The target is a PilZ domain-containing protein from Myxococcia.

Target sequence: MATSHFILLIETDPSQTGTLATQLVRLGVEPIRVADLNEAVETVKSRQYAISAILLPSELPGKLVGKALKIMRRREPVLPAMVYGKVPDRSQRKHLRQAGVLLALWDGYDEGMLRFQINRMISGENQNSVRGARRAPTHTPVRIRVGGREKVGVLYSLSESGCFIESPRASMDGARLTMIFVLDEHQFEIDGTVAFANVPGNLKRPNLPLGMGVRFDELPAPLRNPLAAFIQERMASLEV

Starting minibinder sequence: NEEQELFYKDAKEFLEELKSDTKKNGKLSDDMVEYYIRVYNLFKEFLPDKPEIINEIKDFAEKNATKEQKEKFKKKL

Modelled complex:
């Protein structure tokens, strides 16, 4: 496949991860499924695949993870890693962070969280992400009022200053619109201006789906703290 | 609910866009194939009570897809 990436997926219980493997394929990546850290090390050492990232269960002892990653990173010096599964206790989290595993996908994740983490790992936008405005992944319907009409899209990502809306029918650059959506049972109604559109045959941002980037015109004061809190909490849930 | 009614309208419009793209190009364009794969899964998620339009979109896309494009459908849908 022209844009295929290989993701090393460690599955200590394959019956629990079949959904994750399927979701990875739907994102356009190829999971290489292995049973443990030893198989993961051997797979990397074999050089059979150019491994773009590794996903490992959170119950693997963090000190053993650290040793294995050190070995694998001799061959793949830039090898992003993410833990998945149940949130581990404080000690295990500390060991995972010390092993250099900073990204997480905890049980109960939605498609937006998975998509976000995979994209940042394979794009080279790793744990040293840009520090300015934080952008949280989302996956929720958004109603859009524009030009006396109402449309719908899926809120794909969100910052304090704008969002990206996935939609088959992006509005033109400069269009003014009102966005209505719910996050954590809090309703948001925000005016914005289309900053760019991804349409068939002209993807201004090829890493994004069809849709539009929208800059918020003015964020109503009562919404500022709820929005910032959502972003902070959502981003924190994606870290070890 | 209001979001579902809007998704339903959007799904009907997308079907017409697929038909128009296919008529113009004689087949589904590669760009439209990638977009179909994404929006089909979105429509399934957000229109669980409207299988008829979802199936109509799928049937049209499969009828007009190349063998290579159909392999993408099997993999990602």
């Amino acid at each position: 496949m022209a844009t295929s990436h290989f993701i090393l997926l460690i599955e200590t219980d394959p019956s629990q991860t079949g959904t994750l493997a399927t979701q990875l394929v739907r994102l356009g990546v190829e999971p290489i499924r292995v049973a443990d850290l030893n198989e993961a090390v051997e797979t990397v050492k074999s050089r059979q695949y150019a491994i773009s990232a590794i996903l490992l269960p959170s119950e693997l002892p963090g000190k053993l993870v650290g040793k294995a990653l050190k070995i694998m990173r001799r061959r793949e010096p830039v090898l992003p890693a993410m833990v998945y599964g149940k949130v581990p206790d404080r000690s295990q989290r500390k060991h995972l962070r010390q092993a250099g595993v900073l990204l997480a996908l905890w049980d109960g994740y939605d498609e937006g969280m998975l998509r976000f983490q995979i994209n940042r790992m394979i794009s080279g936008e790793n744990q040293n992400s840009v520090r300015g405005a934080r952008r949280a992944p989302t996956h929720t319907p958004v109603r859009i009022r524009v030009g006396g009409r109402e449309k719908v899209g899926v809120l794909y990502s969100l910052s304090e200053s704008g969002c990206f809306i996935e939609s088959p029918r992006a509005s033109m650059d400069g269009a003014r619109l009102t966005m209505i959506f719910v996050l954590d049972e809090h309703q948001f109604e925000i005016d914005g201006t289309v900053a760019f559109a991804n349409v068939p045959g002209n993807l201004k941002r090829p890493n994004l789906p069809l849709g539009m980037g929208v800059r918020f015109d003015e964020l109503p004061a009562p919404l500022r703290n709820p929005l910032a809190a959502f972003i902070q909490e959502r981003m924190a849930s994606l870290e070890v | 609910n209001e979001e579902q009614e809007l998704f339903y309208k959007d799904a009907k419009e997308f079907l017409e866009e697929l038909k128009s793209d296919t008529k113009k190009n004689g087949k589904l364009s590669d760009d439209m194939v990638e977009y179909y794969i994404r929006v089909y899964n979105l429509f399934k998620e957000f229109l669980p009570d409207k299988p008829e339009i979802i199936n109509e979109i799928k049937d049209f896309a499969e009828k007009n897809a190349t063998k290579e494009q159909k392999e993408k459908f099997k993999k990602k849908l």

All structures and outcomes described here are model predictions, and none comes from an experiment.

The first step introduces Arg38Tyr in binder helix 2, and the variant should bind about as well as the starting design. Arg38 only grazes target Glu166, whereas the tyrosine hydrogen-bonds to it and packs against target Pro209 and Leu210. Binder Glu3 meanwhile loses its salt bridge to target Arg143, which may offset the gain. The starting design remains the parent sequence, the best so far and the basis for the next mutation.

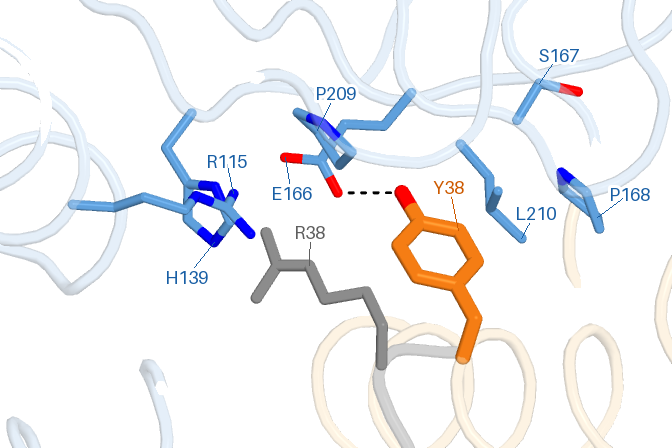
Arg38Tyr, with the old side chain in gray, the new one in orange and target residues, including Glu166, Pro209 and Leu210, in blue. Dashes in these pictures mark polar contacts in a single prediction; the discussion ignores those that don't recur across predictions.

After Pro51Lys in helix 3, predicted binding improves. Neither residue holds a steady contact with the target, and binder Leu6 stops packing against target Arg143, so the contacts do not explain the gain. Replacing proline restores a backbone amide hydrogen and might steady the helix. Pro51Lys enters the parent sequence.

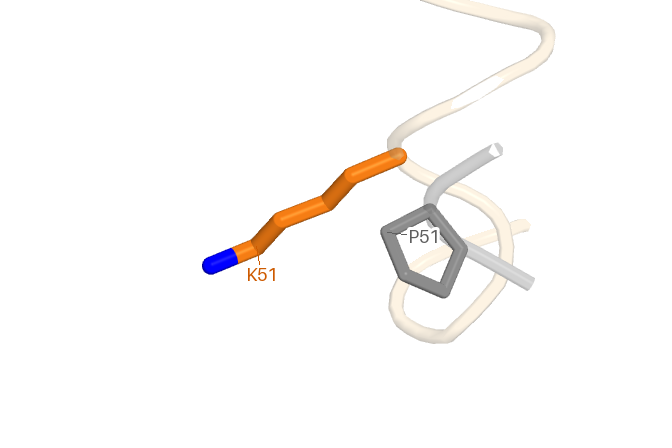
Pro51Lys, with no target residue near enough to be drawn.

The Leu6Trp variant behaves in the model as a much weaker binder than the parent sequence. Leu6, in helix 1, rests against target Glu150 and Val152, both strand residues. With tryptophan, the binder cannot be placed reliably, possibly because the large indole does not fit there. Leucine is retained.

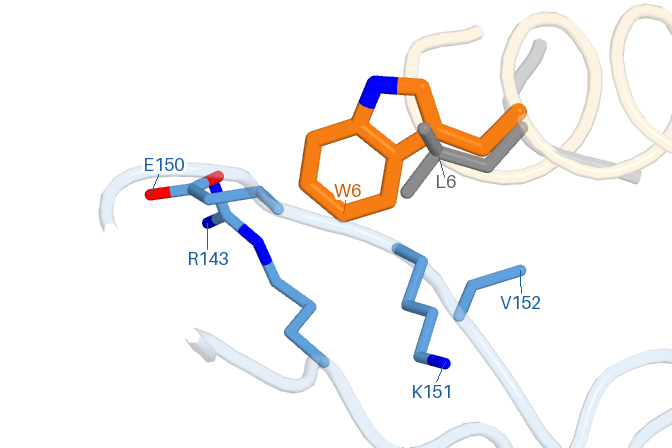
Leu6Trp beside target Arg143, Glu150, Lys151 and Val152.

With Glu45Thr in helix 2, computed binding goes down sharply. Glu45 packs against and hydrogen-bonds to target His139, although it lies near the like charge of target Glu111. Threonine is shorter and less suited to a helix, but the variant yields no dependable pose from which to identify a cause. The mutation is dropped.

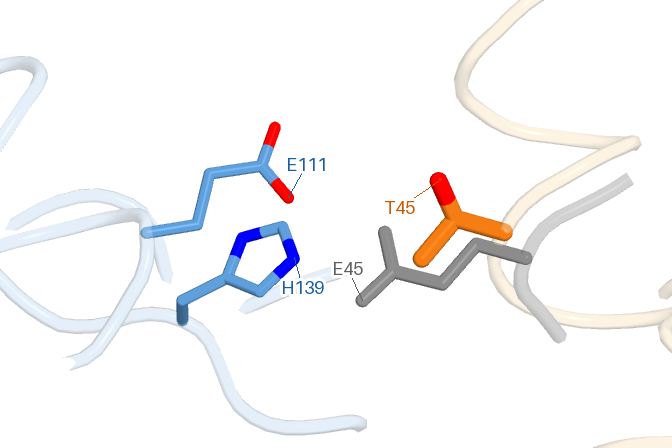
Glu45Thr with target Glu111 and His139.

In the predictions, Glu3Ala appears to compromise binding severely. From helix 1, Glu3 forms a salt bridge with target Arg143 and lies against target Pro141 and Val152. Alanine has neither the charge nor the reach, and the binder adopts a different pose in which Ala3 meets target Val182. This suggests that Glu3 helps position the helix, and it is kept.

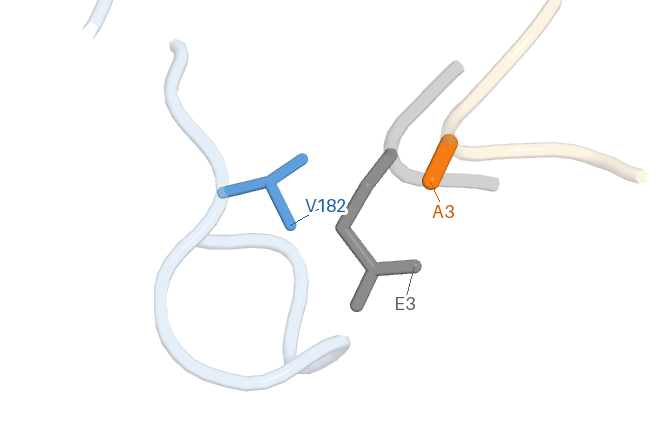
Glu3Ala near target Val182, with the old binder laid onto the new pose.

The next step is Glu45Gln, which is expected to worsen binding greatly. Glutamine keeps the hydrogen bond and packing with target His139 and removes the like-charge pairing with target Glu111. Binder Phe46 does lose its contact with that histidine, but this hardly accounts for so large a decline. The parent sequence is unchanged.

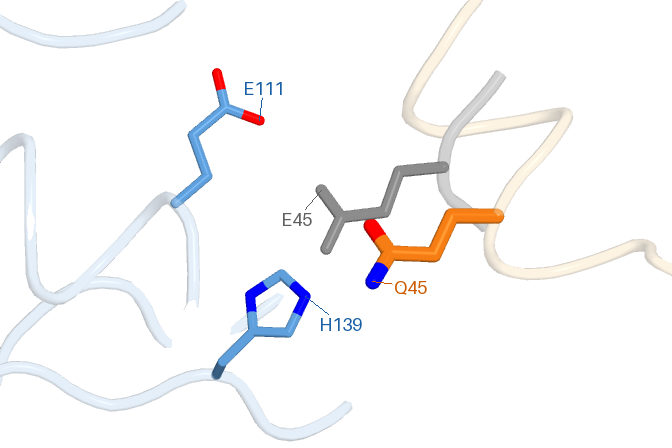
Glu45Gln with target Glu111 and His139.

The Leu6Ile variant should bind far less tightly than the parent sequence. Where leucine packs against target Glu150 and Val152, its isomer gives no reliable placement of the binder. Size alone therefore cannot explain the sensitivity of this position, and side-chain shape or helix preference may matter. Leu6 stays.

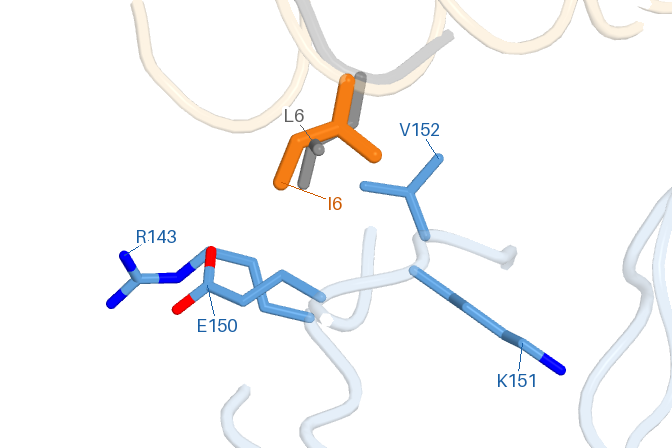
Leu6Ile beside target Arg143, Glu150, Lys151 and Val152.

After Lys76Arg in helix 4, modelled binding improves. Both side chains merely brush target Arg26, but neighboring binder Lys75 gains packing against target Val25. Binder Glu45 also no longer sits close to target Glu111, while binder Glu2 loses packing with target Arg143. The benefit may thus come from a small adjustment in how the binder sits. Lys76Arg joins Pro51Lys in the parent sequence.

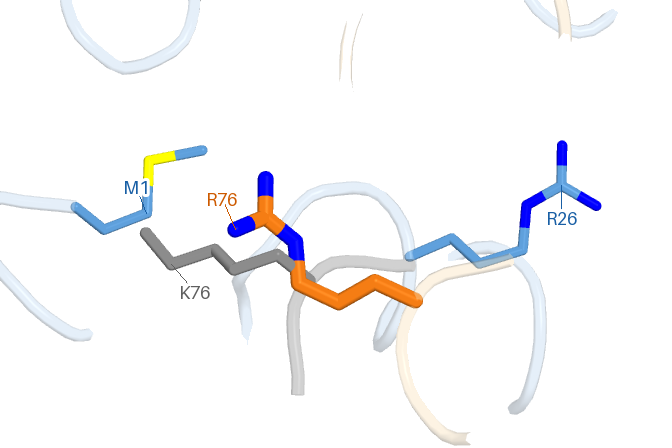
Lys76Arg with target Met1 and Arg26.

The Tyr35Ile variant behaves as a much poorer binder in the model. Tyr35, in helix 2, hydrogen-bonds to the backbone of target Pro168 and packs against target Pro168, Pro200 and Leu210. Isoleucine keeps only the latter two contacts, and binder Asp10 and Phe43 also lose their packing with target Pro168. Reduced coverage of that proline is a plausible cause, and the mutation is discarded.

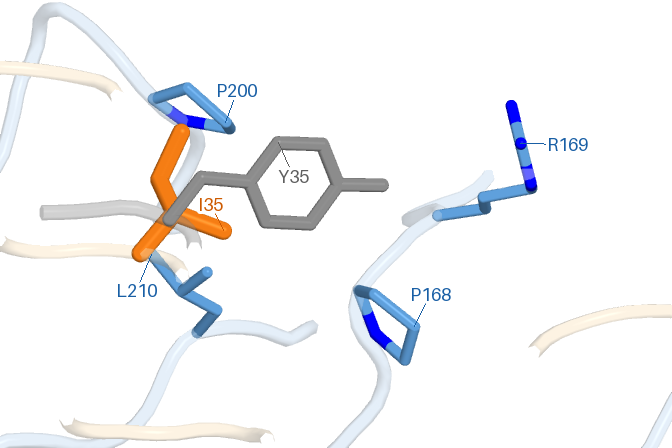
Tyr35Ile among target Pro168, Arg169, Pro200 and Leu210.

With Val39Asn and Lys75Arg together, predicted binding goes down steeply. In helix 2, Asn39 touches target Pro168 as valine does, but sets a polar amide against a nonpolar ring. In helix 4, Arg75 keeps the contact with target Val25 and adds a salt bridge to target Glu30, while binder Glu17 loses its bridge to target Arg169. The effects of the two mutations cannot be separated, and neither is kept.

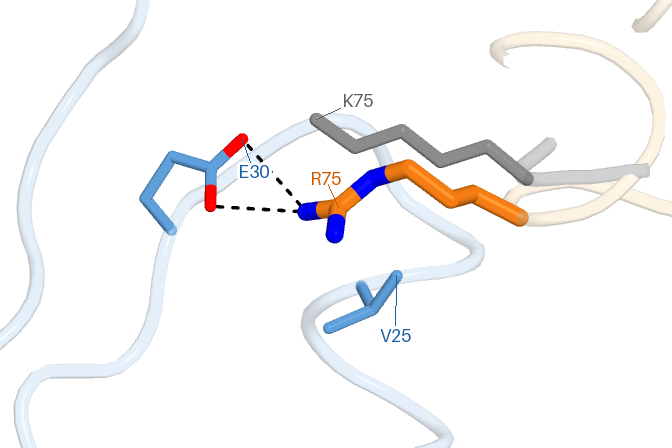
Lys75Arg with target Val25 and Glu30.

Tried again on the parent sequence that now carries Arg76, Glu45Thr appears to compromise predicted binding, though less severely than before. Glutamate hydrogen-bonds to and packs against target His139, whereas threonine scarcely reaches it. Losing this contact with no gain elsewhere may explain the decline. The mutation is again set aside.

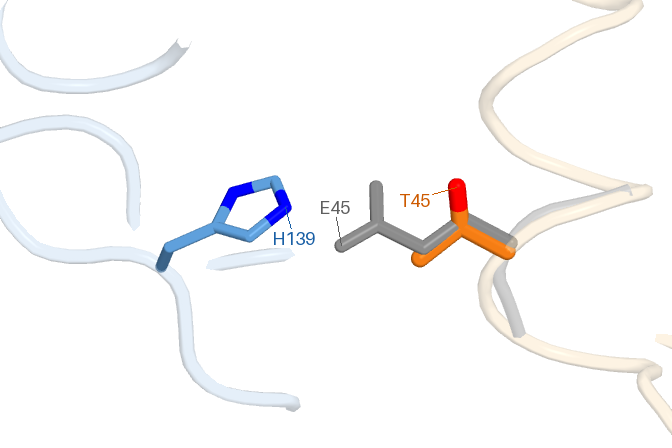
Glu45Thr beside target His139.

The next step pairs Asp31Glu with Leu42Lys in helix 2, which is expected to worsen binding substantially. Position 31 stays marginal, skimming target Gly201 before and Pro200 after. Leu42 packs against target Val154 and Glu166; lysine contacts target His139 and Val154 and forms salt bridges with target Glu111 and Glu166. Those bridges may not repay the cost of partly burying a charge, although neither mutation is tested alone. Both are dropped.

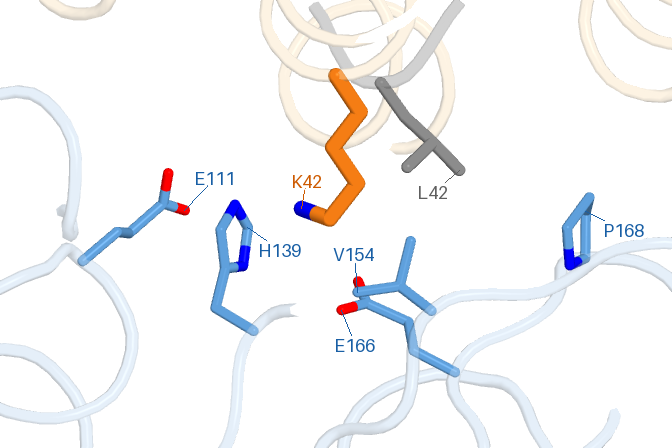
Leu42Lys among target Glu111, His139, Val154, Glu166 and Pro168.

The variant carrying Tyr35Gly and Glu45Asp should bind much less tightly than the parent sequence. Glycine gives up the tyrosine's hydrogen bond and packing, leaving only a faint contact with target Leu210. Asp45 still hydrogen-bonds to target His139 but no longer packs against it. Lost packing and the flexibility of glycine within a helix could both contribute, and the pair is not retained.

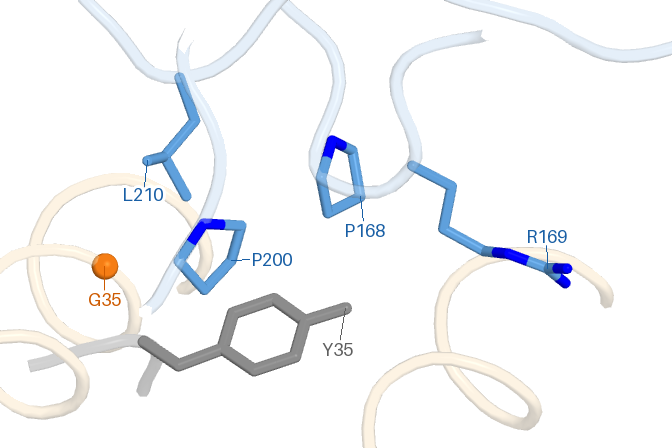
Tyr35Gly with target Pro168, Arg169, Pro200 and Leu210.

After Leu6Val, computed binding deteriorates markedly. The pose shifts, so that residue 6 leaves target Glu150 and Val152 for Val182, and binder Glu3 loses its packing against target Pro141, Arg143 and Val152. Like isoleucine, valine branches next to the backbone. Together with the tryptophan result, this suggests that seating helix 1 depends on the particular shape of leucine, which is kept.

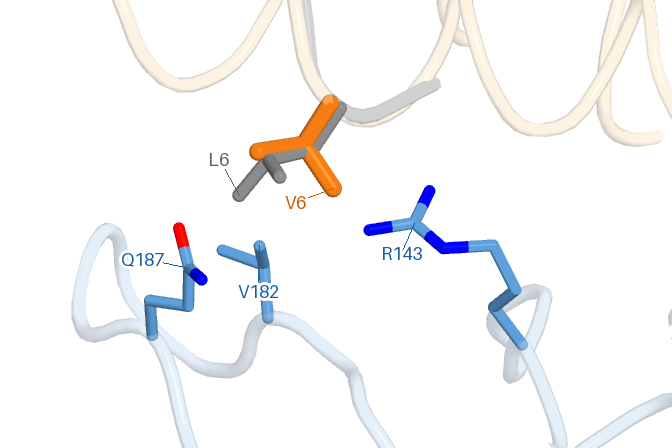
Leu6Val with target Arg143, Val182 and Gln187, the old binder laid onto the new pose.

In the model, Phe7Leu combined with Lys75Arg appears to weaken binding greatly. Phe7, in helix 1, covers target Val152 and Gly153, while leucine reaches only the valine. Arg75 again bridges to target Glu30, but binder Glu3 loses its packing against the target strands. A loosened helix 1 is one possible cause, though Lys75Arg is now common to two unfavorable pairs. The parent sequence stands.

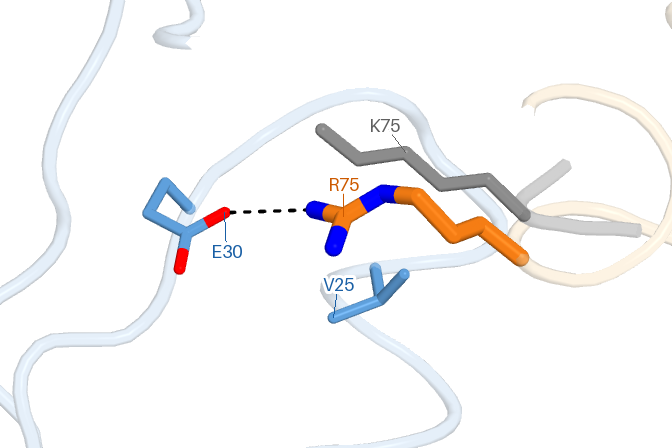
Lys75Arg beside target Val25 and Glu30.

The following step is Arg76Gln, which is predicted to worsen binding. Arginine lightly touches target Arg26, and glutamine makes only glancing contacts with target Val25, Arg26 and Gly28. Binder Lys75 loses the packing against target Val25 that arrived with Arg76, consistent with arginine helping to seat helix 4 better than lysine or glutamine does. Arg76 is retained.

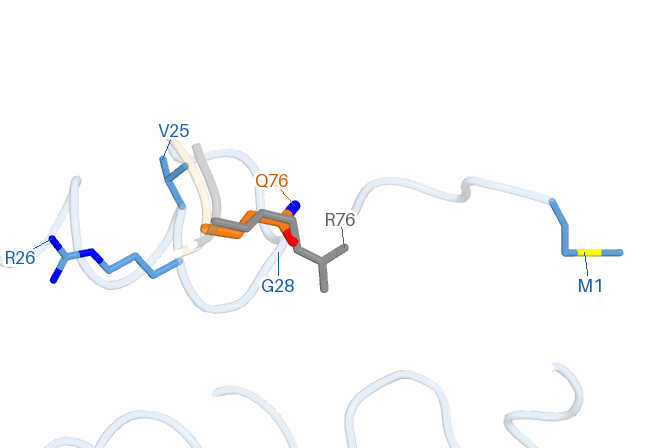
Arg76Gln with target Met1, Val25, Arg26 and Gly28.

The variant with Phe7Met and Glu17Tyr, both in helix 1, behaves as a weaker binder in the predictions. Methionine keeps the contact with target Val152 but not Gly153, and position 17 trades a salt bridge with target Arg169 for packing against target Pro200. Binder Glu3 again loses packing with target Pro141 and Arg143. Either mutation could be responsible, and neither is carried forward.

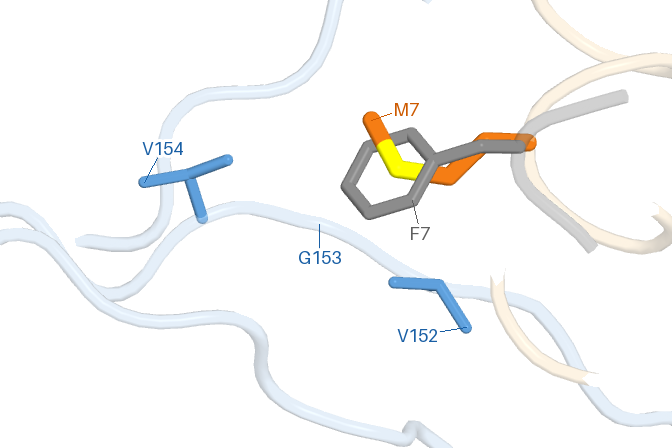
Phe7Met with target Val152, Gly153 and Val154.

With Tyr35Asp and Glu45Asn together, predicted binding goes up. Both positions give up their hydrogen bonds and packing: Asp35 only skims target Pro200, and Asn45 hardly meets target His139. The gains lie in helix 1, where binder Phe7 and Phe14 now pack against target Pro168 and binder Asp10 moves from that proline to target Arg169. The phenylalanines may take over surface vacated by the tyrosine, but neither mutation can be credited alone. Both are kept.

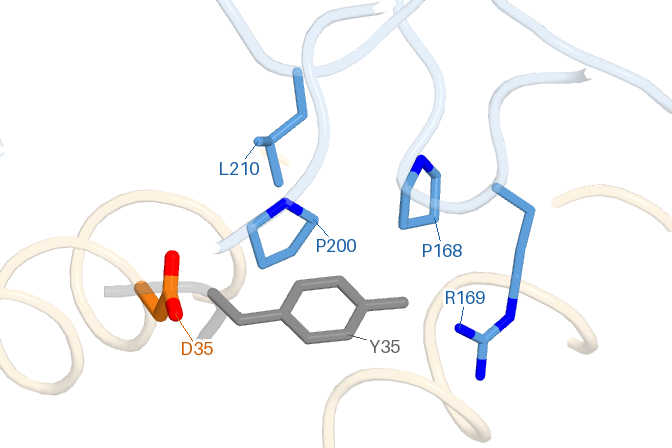
Tyr35Asp with target Pro168, Arg169, Pro200 and Leu210.

The best design overall carries Tyr35Asp, Glu45Asn, Pro51Lys and Lys76Arg. Its interface is modelled with confidence, and it is predicted to bind far better than the starting design.

Final sequence: NEEQELFYKDAKEFLEELKSDTKKNGKLSDDMVEDYIRVYNLFKNFLPDKKEIINEIKDFAEKNATKEQKEKFKKRL

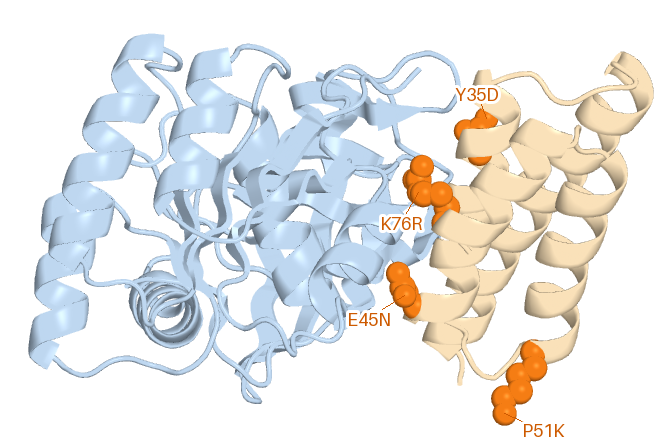
The final complex, with the target in pale blue, the binder in pale orange and side chains that differ from the start as orange spheres.

Against this target, the predictions favor a helix 1 with a hydrophobic center and acidic flanks. Binder Leu6 and Phe7 cover the target strand around Val152, and binder Phe14 lies against target Pro168, Pro200 and Leu210. Binder Glu2 and Glu3 pair with target Arg143, while binder Glu13 and Glu17 pair with target Arg169. Helix 2 adds nonpolar packing from Leu42 and Phe46 around target Glu166. In helix 4, arginine is preferred at position 76, where it ultimately hydrogen-bonds to the backbone of target Arg26 while binder Lys75 rests on target Val25. Away from the interface, lysine is favored over proline at binder position 51.

The predictions disfavor alanine at binder position 3 and bulky or beta-branched replacements for Leu6. Replacing Phe7 or putting polar residues at binder positions 39 and 42 also looks risky, although that evidence comes only from paired mutations, and added salt bridges to target Glu30, Glu111 or Glu166 do not rescue the variants that form them. Binder positions 35 and 45 are best judged together: every single substitution tried there lowers predicted binding, as does glycine with aspartate, whereas Asp35 with Asn45 is favored despite making little direct contact with the target.